Interviewer: Which surface of the target, a diguanylate cyclase from Novimethylophilus kurashikiensis, does this nanobody cover?

The target sequence: MLQEDAANGRARELWAWDNSAMATIDIKQQHTLGREAAKQSAEKIAQKLKRELNADYRWQGETLKFDCPGAQGGIEVGEHEVRVAVDLSFLLRPMKGRIEREIHEYLAECLG

The starting nanobody: QVQLVESGGGLVQAGGSLRLSCAASGSSIIFLVMGWYRQAPGKERELVAAIYPLGLTIYADSVKGRFTISRDNAKNTVYLQMNSLKPEDTAVYYCNFQTVARRGGREEEYSYWGKGTPVTVSS

Modelled complex:
Amino acid sequence: MLQEDAANGRARELWAWDNSAMATIDIKQQHTLGREAAKQSAEKIAQKLKRELNADYRWQGETLKFDCPGAQGGIEVGEHEVRVAVDLSFLLRPMKGRIEREIHEYLAECLG
Amino acid sequence: QVQLVESGGGLVQAGGSLRLSCAASGSSIIFLVMGWYRQAPGKERELVAAIYPLGLTIYADSVKGRFTISRDNAKNTVYLQMNSLKPEDTAVYYCNFQTVARRGGREEEYSYWGKGTPVTVSS
Repeated sequence: MLQEDAANGRARELWAWDNSAMATIDIKQQHTLGREAAKQSAEKIAQKLKRELNADYRWQGETLKFDCPGAQGGIEVGEHEVRVAVDLSFLLRPMKGRIEREIHEYLAECLG
Repeated sequence: QVQLVESGGGLVQAGGSLRLSCAASGSSIIFLVMGWYRQAPGKERELVAAIYPLGLTIYADSVKGRFTISRDNAKNTVYLQMNSLKPEDTAVYYCNFQTVARRGGREEEYSYWGKGTPVTVSS
């Protein structure tokens, strides 16, 4: 017999993340690609997040915002740098180190 | 509605092995935090092992090196391989999953439990 769903004591608003907030993960990487090529790289990162974490994403100005169950954040694309910020729910915080490594690896690959 | 069906428990001598299974239906386990908990008589339920999206695993210190959590996404099933069993591993073992659901522009965390499968380790 399965227990019924229990309402949790923690809730977060969808698409509430903004780029000025403190985040669980906050990584900056310099690049020389120019903004348009860097935006293409950000889209590739977003497609991976969609596959692996069931994320949705959308552009808001020069920031690619993403939102999935338990995680939200953005990829700010500048002419000379990219910032990737992710806020993780308590449920997903143990994944912080794994996600940080993947972000570093992808940024090195896509922006190098 | 998600359902969890546990199996594989039983009586085993110390030093032996068991494999517990937890088949899930009604939702894919790929995006869930799946876990095994146990509760001995008179004790609080404790985490034994959990497996996260992207394959991260965590274990209670008391079972590290002896137990392995894994999942088979095609069968929508999570396993707990228990080796080198000790009498103190005697407990009812529960499968659990945790997820986030979206309602009215908000996310909420949910937890679901199986009925449990008893494991007895005799000396």

Designer: It covers a hydrophobic, largely helical patch around target Leu91, Pro94 and Met95, plus neighbouring strands bearing Arg12 and Asp67. Every structure and binding verdict here comes from computation, not measurement. Numbering runs sequentially along each chain, without an antibody scheme.

Interviewer: In the first round, does I58K/A101S hold the target more firmly than the starting design?

Designer: Yes, it is predicted to, and both mutations carry forward. In CDR2, Lys58 grazes target Pro94, where isoleucine has no stable contact. CDR3 position 101 has none before or after. Elsewhere, binder Leu32 and Pro53 gain packing on target Pro69 and Leu92, while binder Phe31 and Tyr112 lose some. Neither mutation can be credited alone.

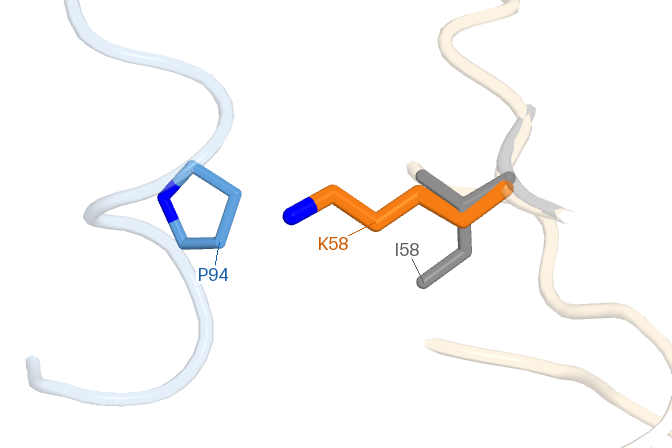
I58K beside target Pro94, with the old side chain gray, the new one orange and the target blue. Dashes in these pictures mark polar contacts in a single prediction; the discussion ignores those that don't recur across predictions.

Interviewer: Would I30Y/G104Q be worth keeping?

Designer: No, predicted binding declines sharply. Binder Ile30 rests against target Asn54, while binder Gly104 has no lasting partner. The variant cannot be placed reliably, so crowding by the larger side chains is only a guess.

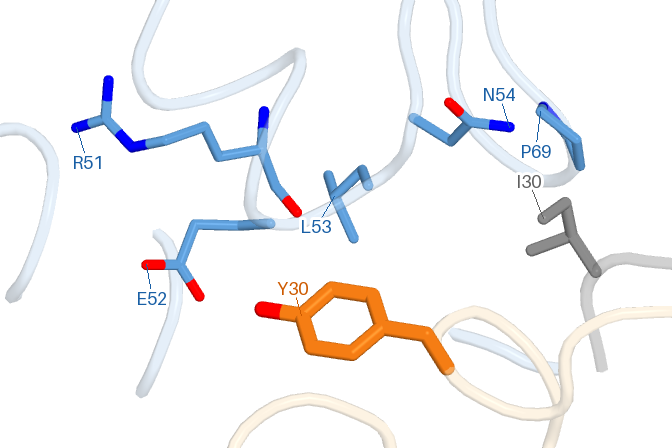
I30Y overlaid on the earlier pose, near target Glu52, Leu53 and Asn54.

Interviewer: Can I order Q98I/R102N without losing binding?

Designer: No, expect a steep drop. Beforehand, binder Gln98 lies against target Leu91, and binder Arg102 forms a salt bridge with target Asp67. The variant has no trustworthy pose. Short, neutral asparagine cannot replace that bridge, though either mutation could be responsible.

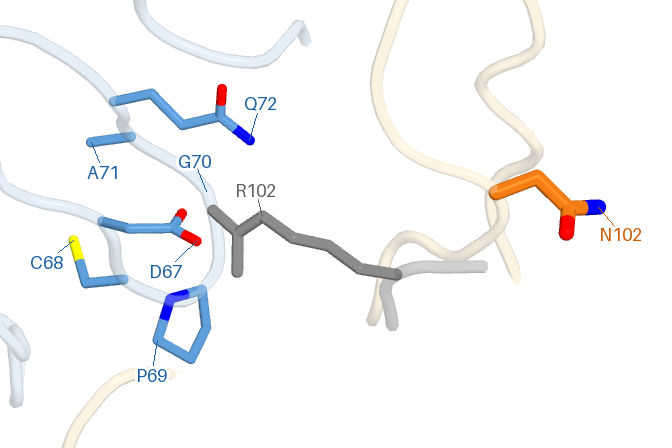
R102N overlaid on the earlier pose, near target Asp67, Cys68 and Pro69.

Interviewer: Claim: I30S/M34K beats the best design so far. Agree or disagree?

Designer: Agree, it is modelled to bind better, and both stay. Ser30 gives up isoleucine's contact with target Asn54, and position 34, also in CDR1, has no steady contact either way. Binder Glu109 gains a hydrogen bond to the backbone of target Phe90, while CDR2 loses contacts with target Met95 and Arg98. That trade does not clearly explain the gain.

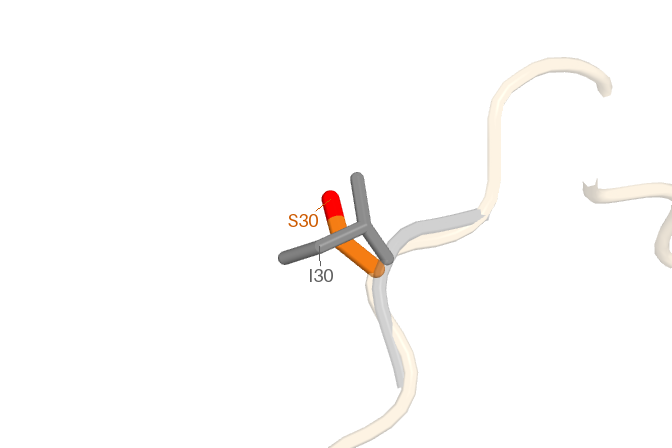
I30S, with no target residue close enough to draw.

Interviewer: I'm curious whether L54V/K58F tightens the hold.

Designer: No, predicted binding is about the same, so neither is adopted. The shorter Val54 keeps leucine's contact with target Glu52 but loses target Leu53. Phe58, like lysine, only skims target Pro94 and Met95, so its ring apparently finds little to cover.

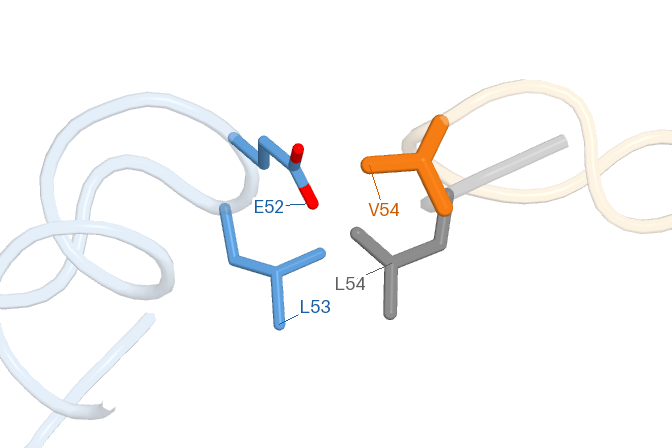
L54V beside target Glu52 and Leu53.

Interviewer: If S111D were adopted, would it earn its place?

Designer: Yes, computed binding improves, and it joins the best design so far. This CDR3 residue's backbone hydrogen bond moves from target Asp5 to Ala6. Binder Pro53 and Leu54 regain target Met95, and Leu54 recovers its backbone hydrogen bond to target Arg98. Aspartate forms no salt bridge, so it may help by changing how the binder sits.

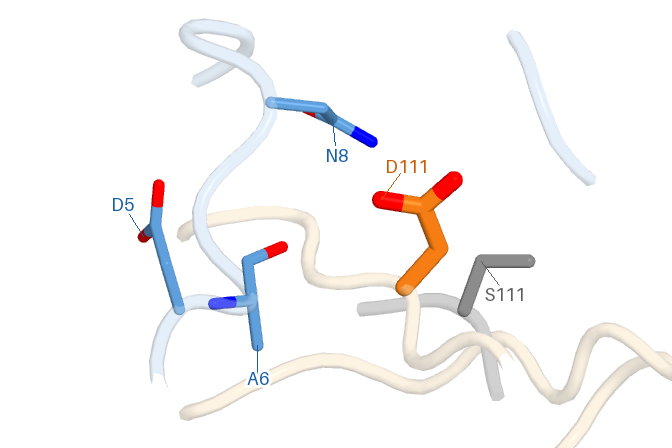
S111D beside target Asp5, Ala6 and Asn8.

Interviewer: Is I29F/T99Y safe to order?

Designer: No, binding is expected to drop. Binder position 29 has no stable contact with either side chain, and Tyr99 only brushes target Leu91, as threonine does. CDR3 even gains packing on target Leu14 and Phe90, so the contacts leave this loss unexplained.

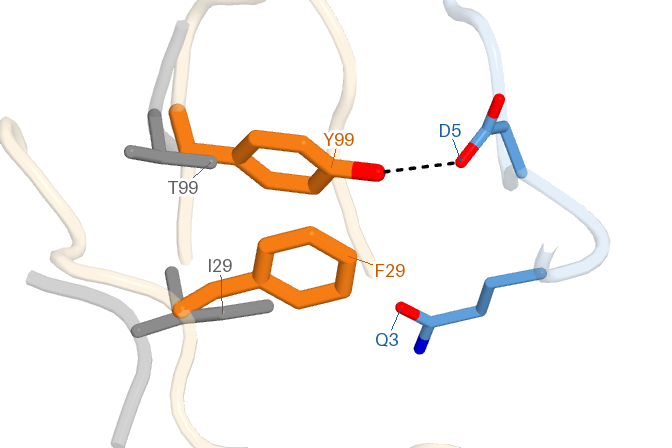
I29F/T99Y with target Gln3 and Asp5.

Interviewer: Suppose I claim R103E makes a better binder. Do you agree?

Designer: I disagree; it is predicted to be far worse. Binder Arg103 has no persistent target contact, yet with glutamate no convincing pose emerges. Reversing the charge may disturb CDR3's shape or its electrostatic fit to the target.

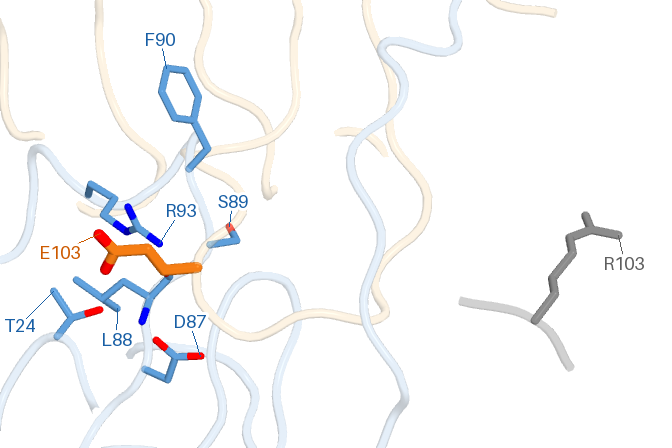
R103E overlaid on the earlier pose, near target Asp87, Phe90 and Arg93.

Interviewer: Does V33I/G104Y leave the target more firmly bound?

Designer: No, less firmly in the prediction. Binder Ile33 presses against target Leu91 and Leu92, which valine hardly reaches, but neighbouring Leu32 loses its own contact with Leu91. Tyr104, like glycine, finds no regular partner. Both variants replacing Gly104 lose ground, so the loop may need its flexibility, although neither isolates it.

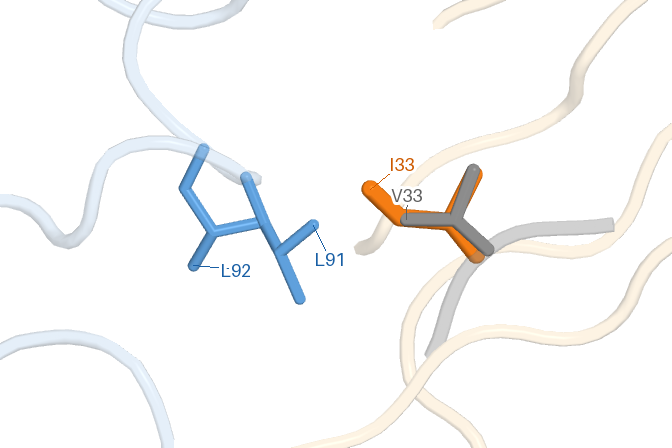
V33I beside target Leu91 and Leu92.

Interviewer: Would you keep G55D/T57V for binding purposes?

Designer: Yes, predicted binding improves, and both carry forward. Neither CDR2 position holds the target before or after, but nearby Lys58 gains a hydrogen bond to the backbone of target Pro94. The pair may act indirectly by positioning that lysine.

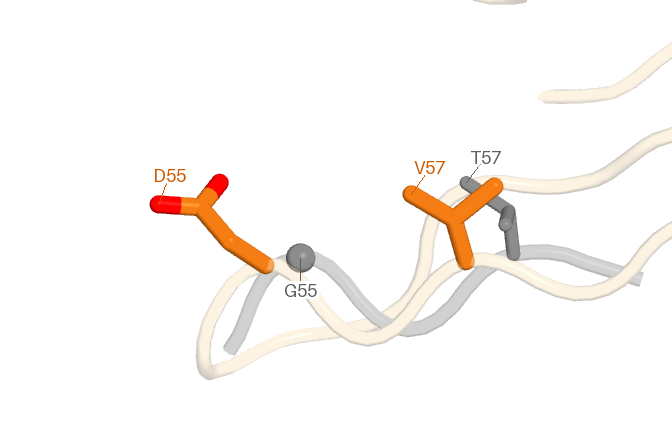
G55D/T57V, with no target residue near enough to show.

Interviewer: Can I order Y52H/Y112A without worry?

Designer: No, modelled binding falls a long way. Binder Tyr52 covers target Pro94 and Met95, whereas binder Tyr112 by now has no steady contact. The variant's placement is uncertain. Smaller, more polar histidine may suit that hydrophobic patch poorly, but losing Tyr112 could matter too.

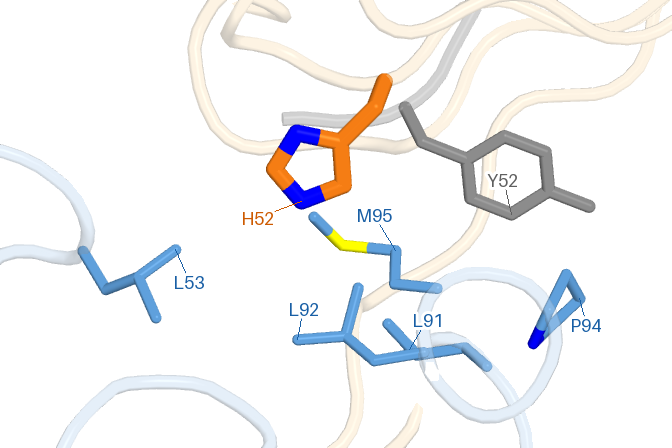
Y52H overlaid on the earlier pose, near target Leu91, Pro94 and Met95.

Interviewer: Claim: R102S/E109Y improves on the best design so far. Your view?

Designer: I disagree; predicted binding is much worse, and the pose shifts. Ser102 loses arginine's salt bridge to target Asp67 and its contacts with target Cys68 and Pro69. Tyr109 keeps a backbone bond with target Arg10 and leans on Arg12, but loses glutamate's hydrogen bonds to target Asn8, Ser89 and Phe90. New packing elsewhere apparently cannot replace these polar links.

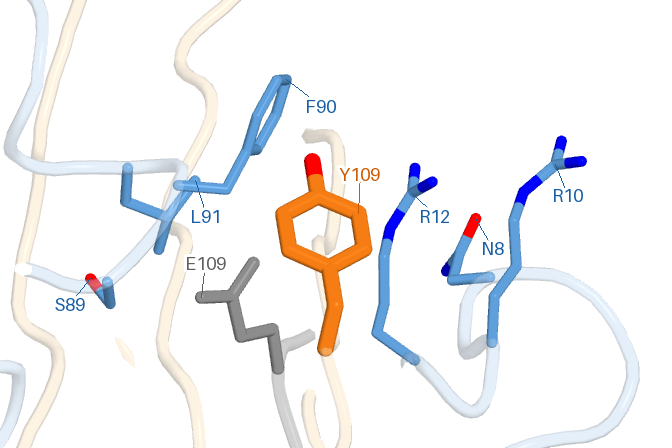
E109Y among target Asn8, Arg10, Arg12, Ser89, Phe90 and Leu91.

Interviewer: I wonder whether E109K alone gives a firmer grip.

Designer: No, a far weaker one is predicted, in a different pose. Lys109 lies against target Phe90 and Leu91 with none of glutamate's hydrogen bonds. This single mutation suggests the site needs an acidic, hydrogen-bond-accepting side chain; lysine also brings positive charge to a position beside target Arg10.

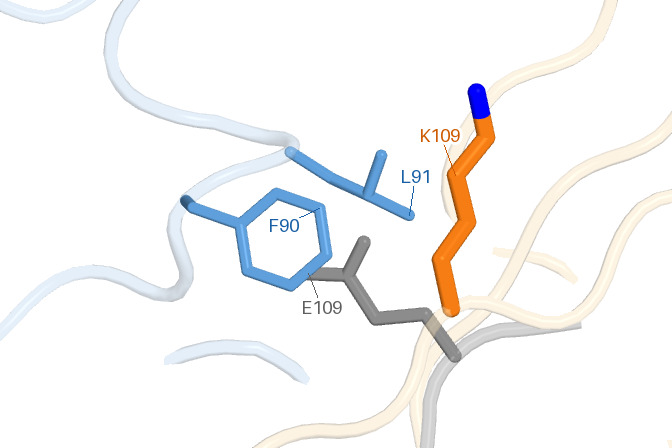
E109K with target Phe90 and Leu91, the old binder overlaid on the new pose.

Interviewer: Would going back to serine with D111S be worthwhile?

Designer: No, computed binding declines greatly. Binder Asp111 now only grazes target Ala6 and Asn8, and serine grazes just Asn8. The direction agrees with the earlier round at this position, but such light contacts do not explain the size.

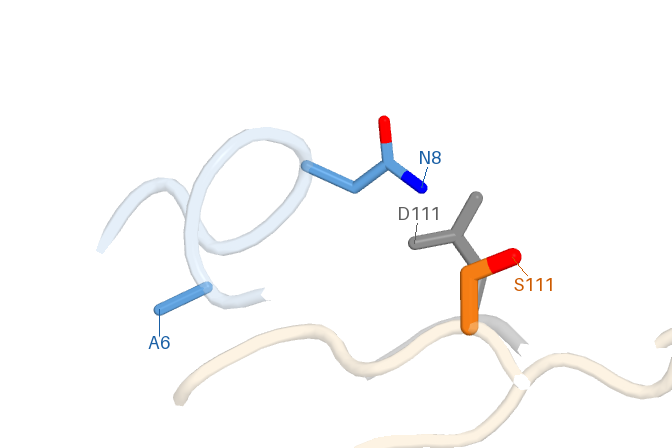
D111S beside target Ala6 and Asn8.

Interviewer: Could I order L54T/L56I and count on binding holding up?

Designer: No, a large loss is expected. Binder Leu54 nestles against target Glu52, Leu53 and Met95, and binder Leu56 also meets Met95. The variant has no dependable pose. Both replacements branch close to the backbone, and threonine is shorter and polar, so they may fit this patch poorly.

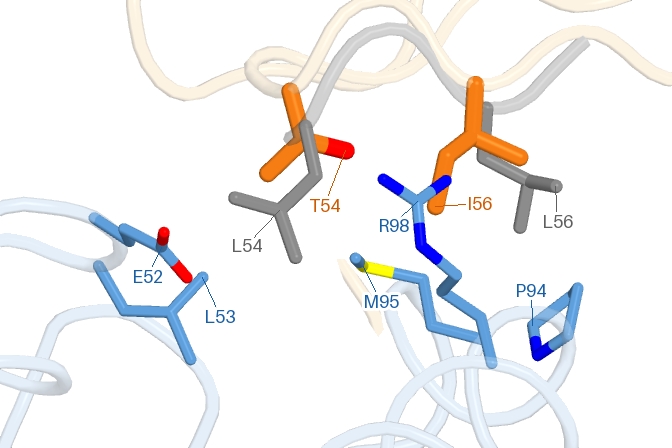
L54T/L56I overlaid on the earlier pose, near target Glu52, Leu53, Met95 and Arg98.

Interviewer: Agree or disagree: L56R/E109K binds better?

Designer: Disagree; it is predicted to bind far worse, with no reliable placement. It puts a charge where binder Leu56 meets target Met95 and removes the glutamate that bonds to target Ser89 and Phe90. E109K is already very damaging alone, so the arginine's share is unknown.

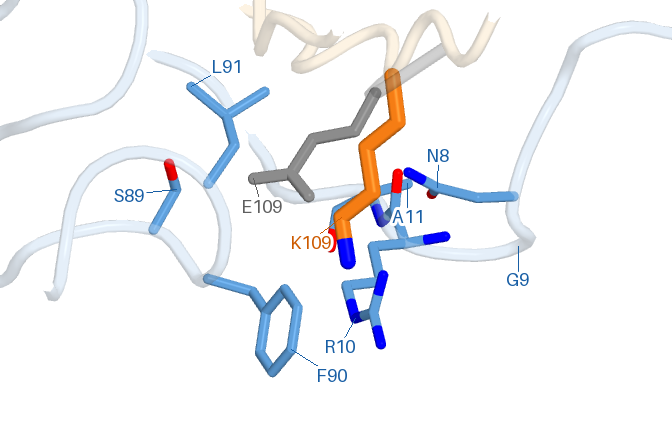
E109K overlaid on the earlier pose, near target Arg10, Ser89 and Phe90.

Interviewer: Which design comes out best overall?

Designer: The one carrying I30S/M34K/G55D/T57V/I58K/A101S/S111D. It is predicted to bind far better than the start, with a confidently modelled interface.

Its sequence: QVQLVESGGGLVQAGGSLRLSCAASGSSISFLVKGWYRQAPGKERELVAAIYPLDLVKYADSVKGRFTISRDNAKNTVYLQMNSLKPEDTAVYYCNFQTVSRRGGREEEYDYWGKGTPVTVSS

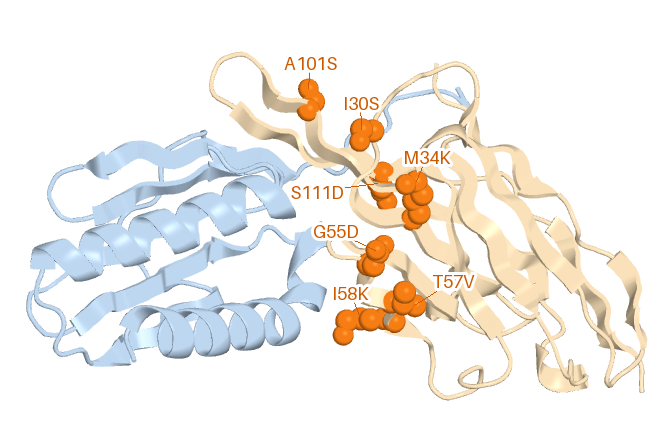
The final complex, target pale blue and binder pale orange, with side chains that differ from the start as orange spheres.

Interviewer: So what does this target want from a binder?

Designer: The predictions favor hydrophobic cover from binder Tyr52, Pro53, Leu54 and Leu56 around target Met95, with binder Lys58 bonding to the backbone of target Pro94. Binder Leu32, Gln98 and Val100 cover target Leu91 and Pro69. In CDR3, they favor Arg102 pairing with target Asp67, Glu107 with target Arg12, and Glu109 hydrogen bonding to target Ser89 and Phe90, while the loop's backbone pairs with the target strand around Arg12. They also favor Asp111, despite its light contact.

They disfavor reversing the charge at binder position 103 or 109. More tentatively, since those mutations come in pairs, they argue against replacing Gly104, shrinking Tyr52 or Arg102, or making Leu54 or Leu56 polar. Several retained mutations make no steady target contact, so the residues that may shape the loops deserve attention too.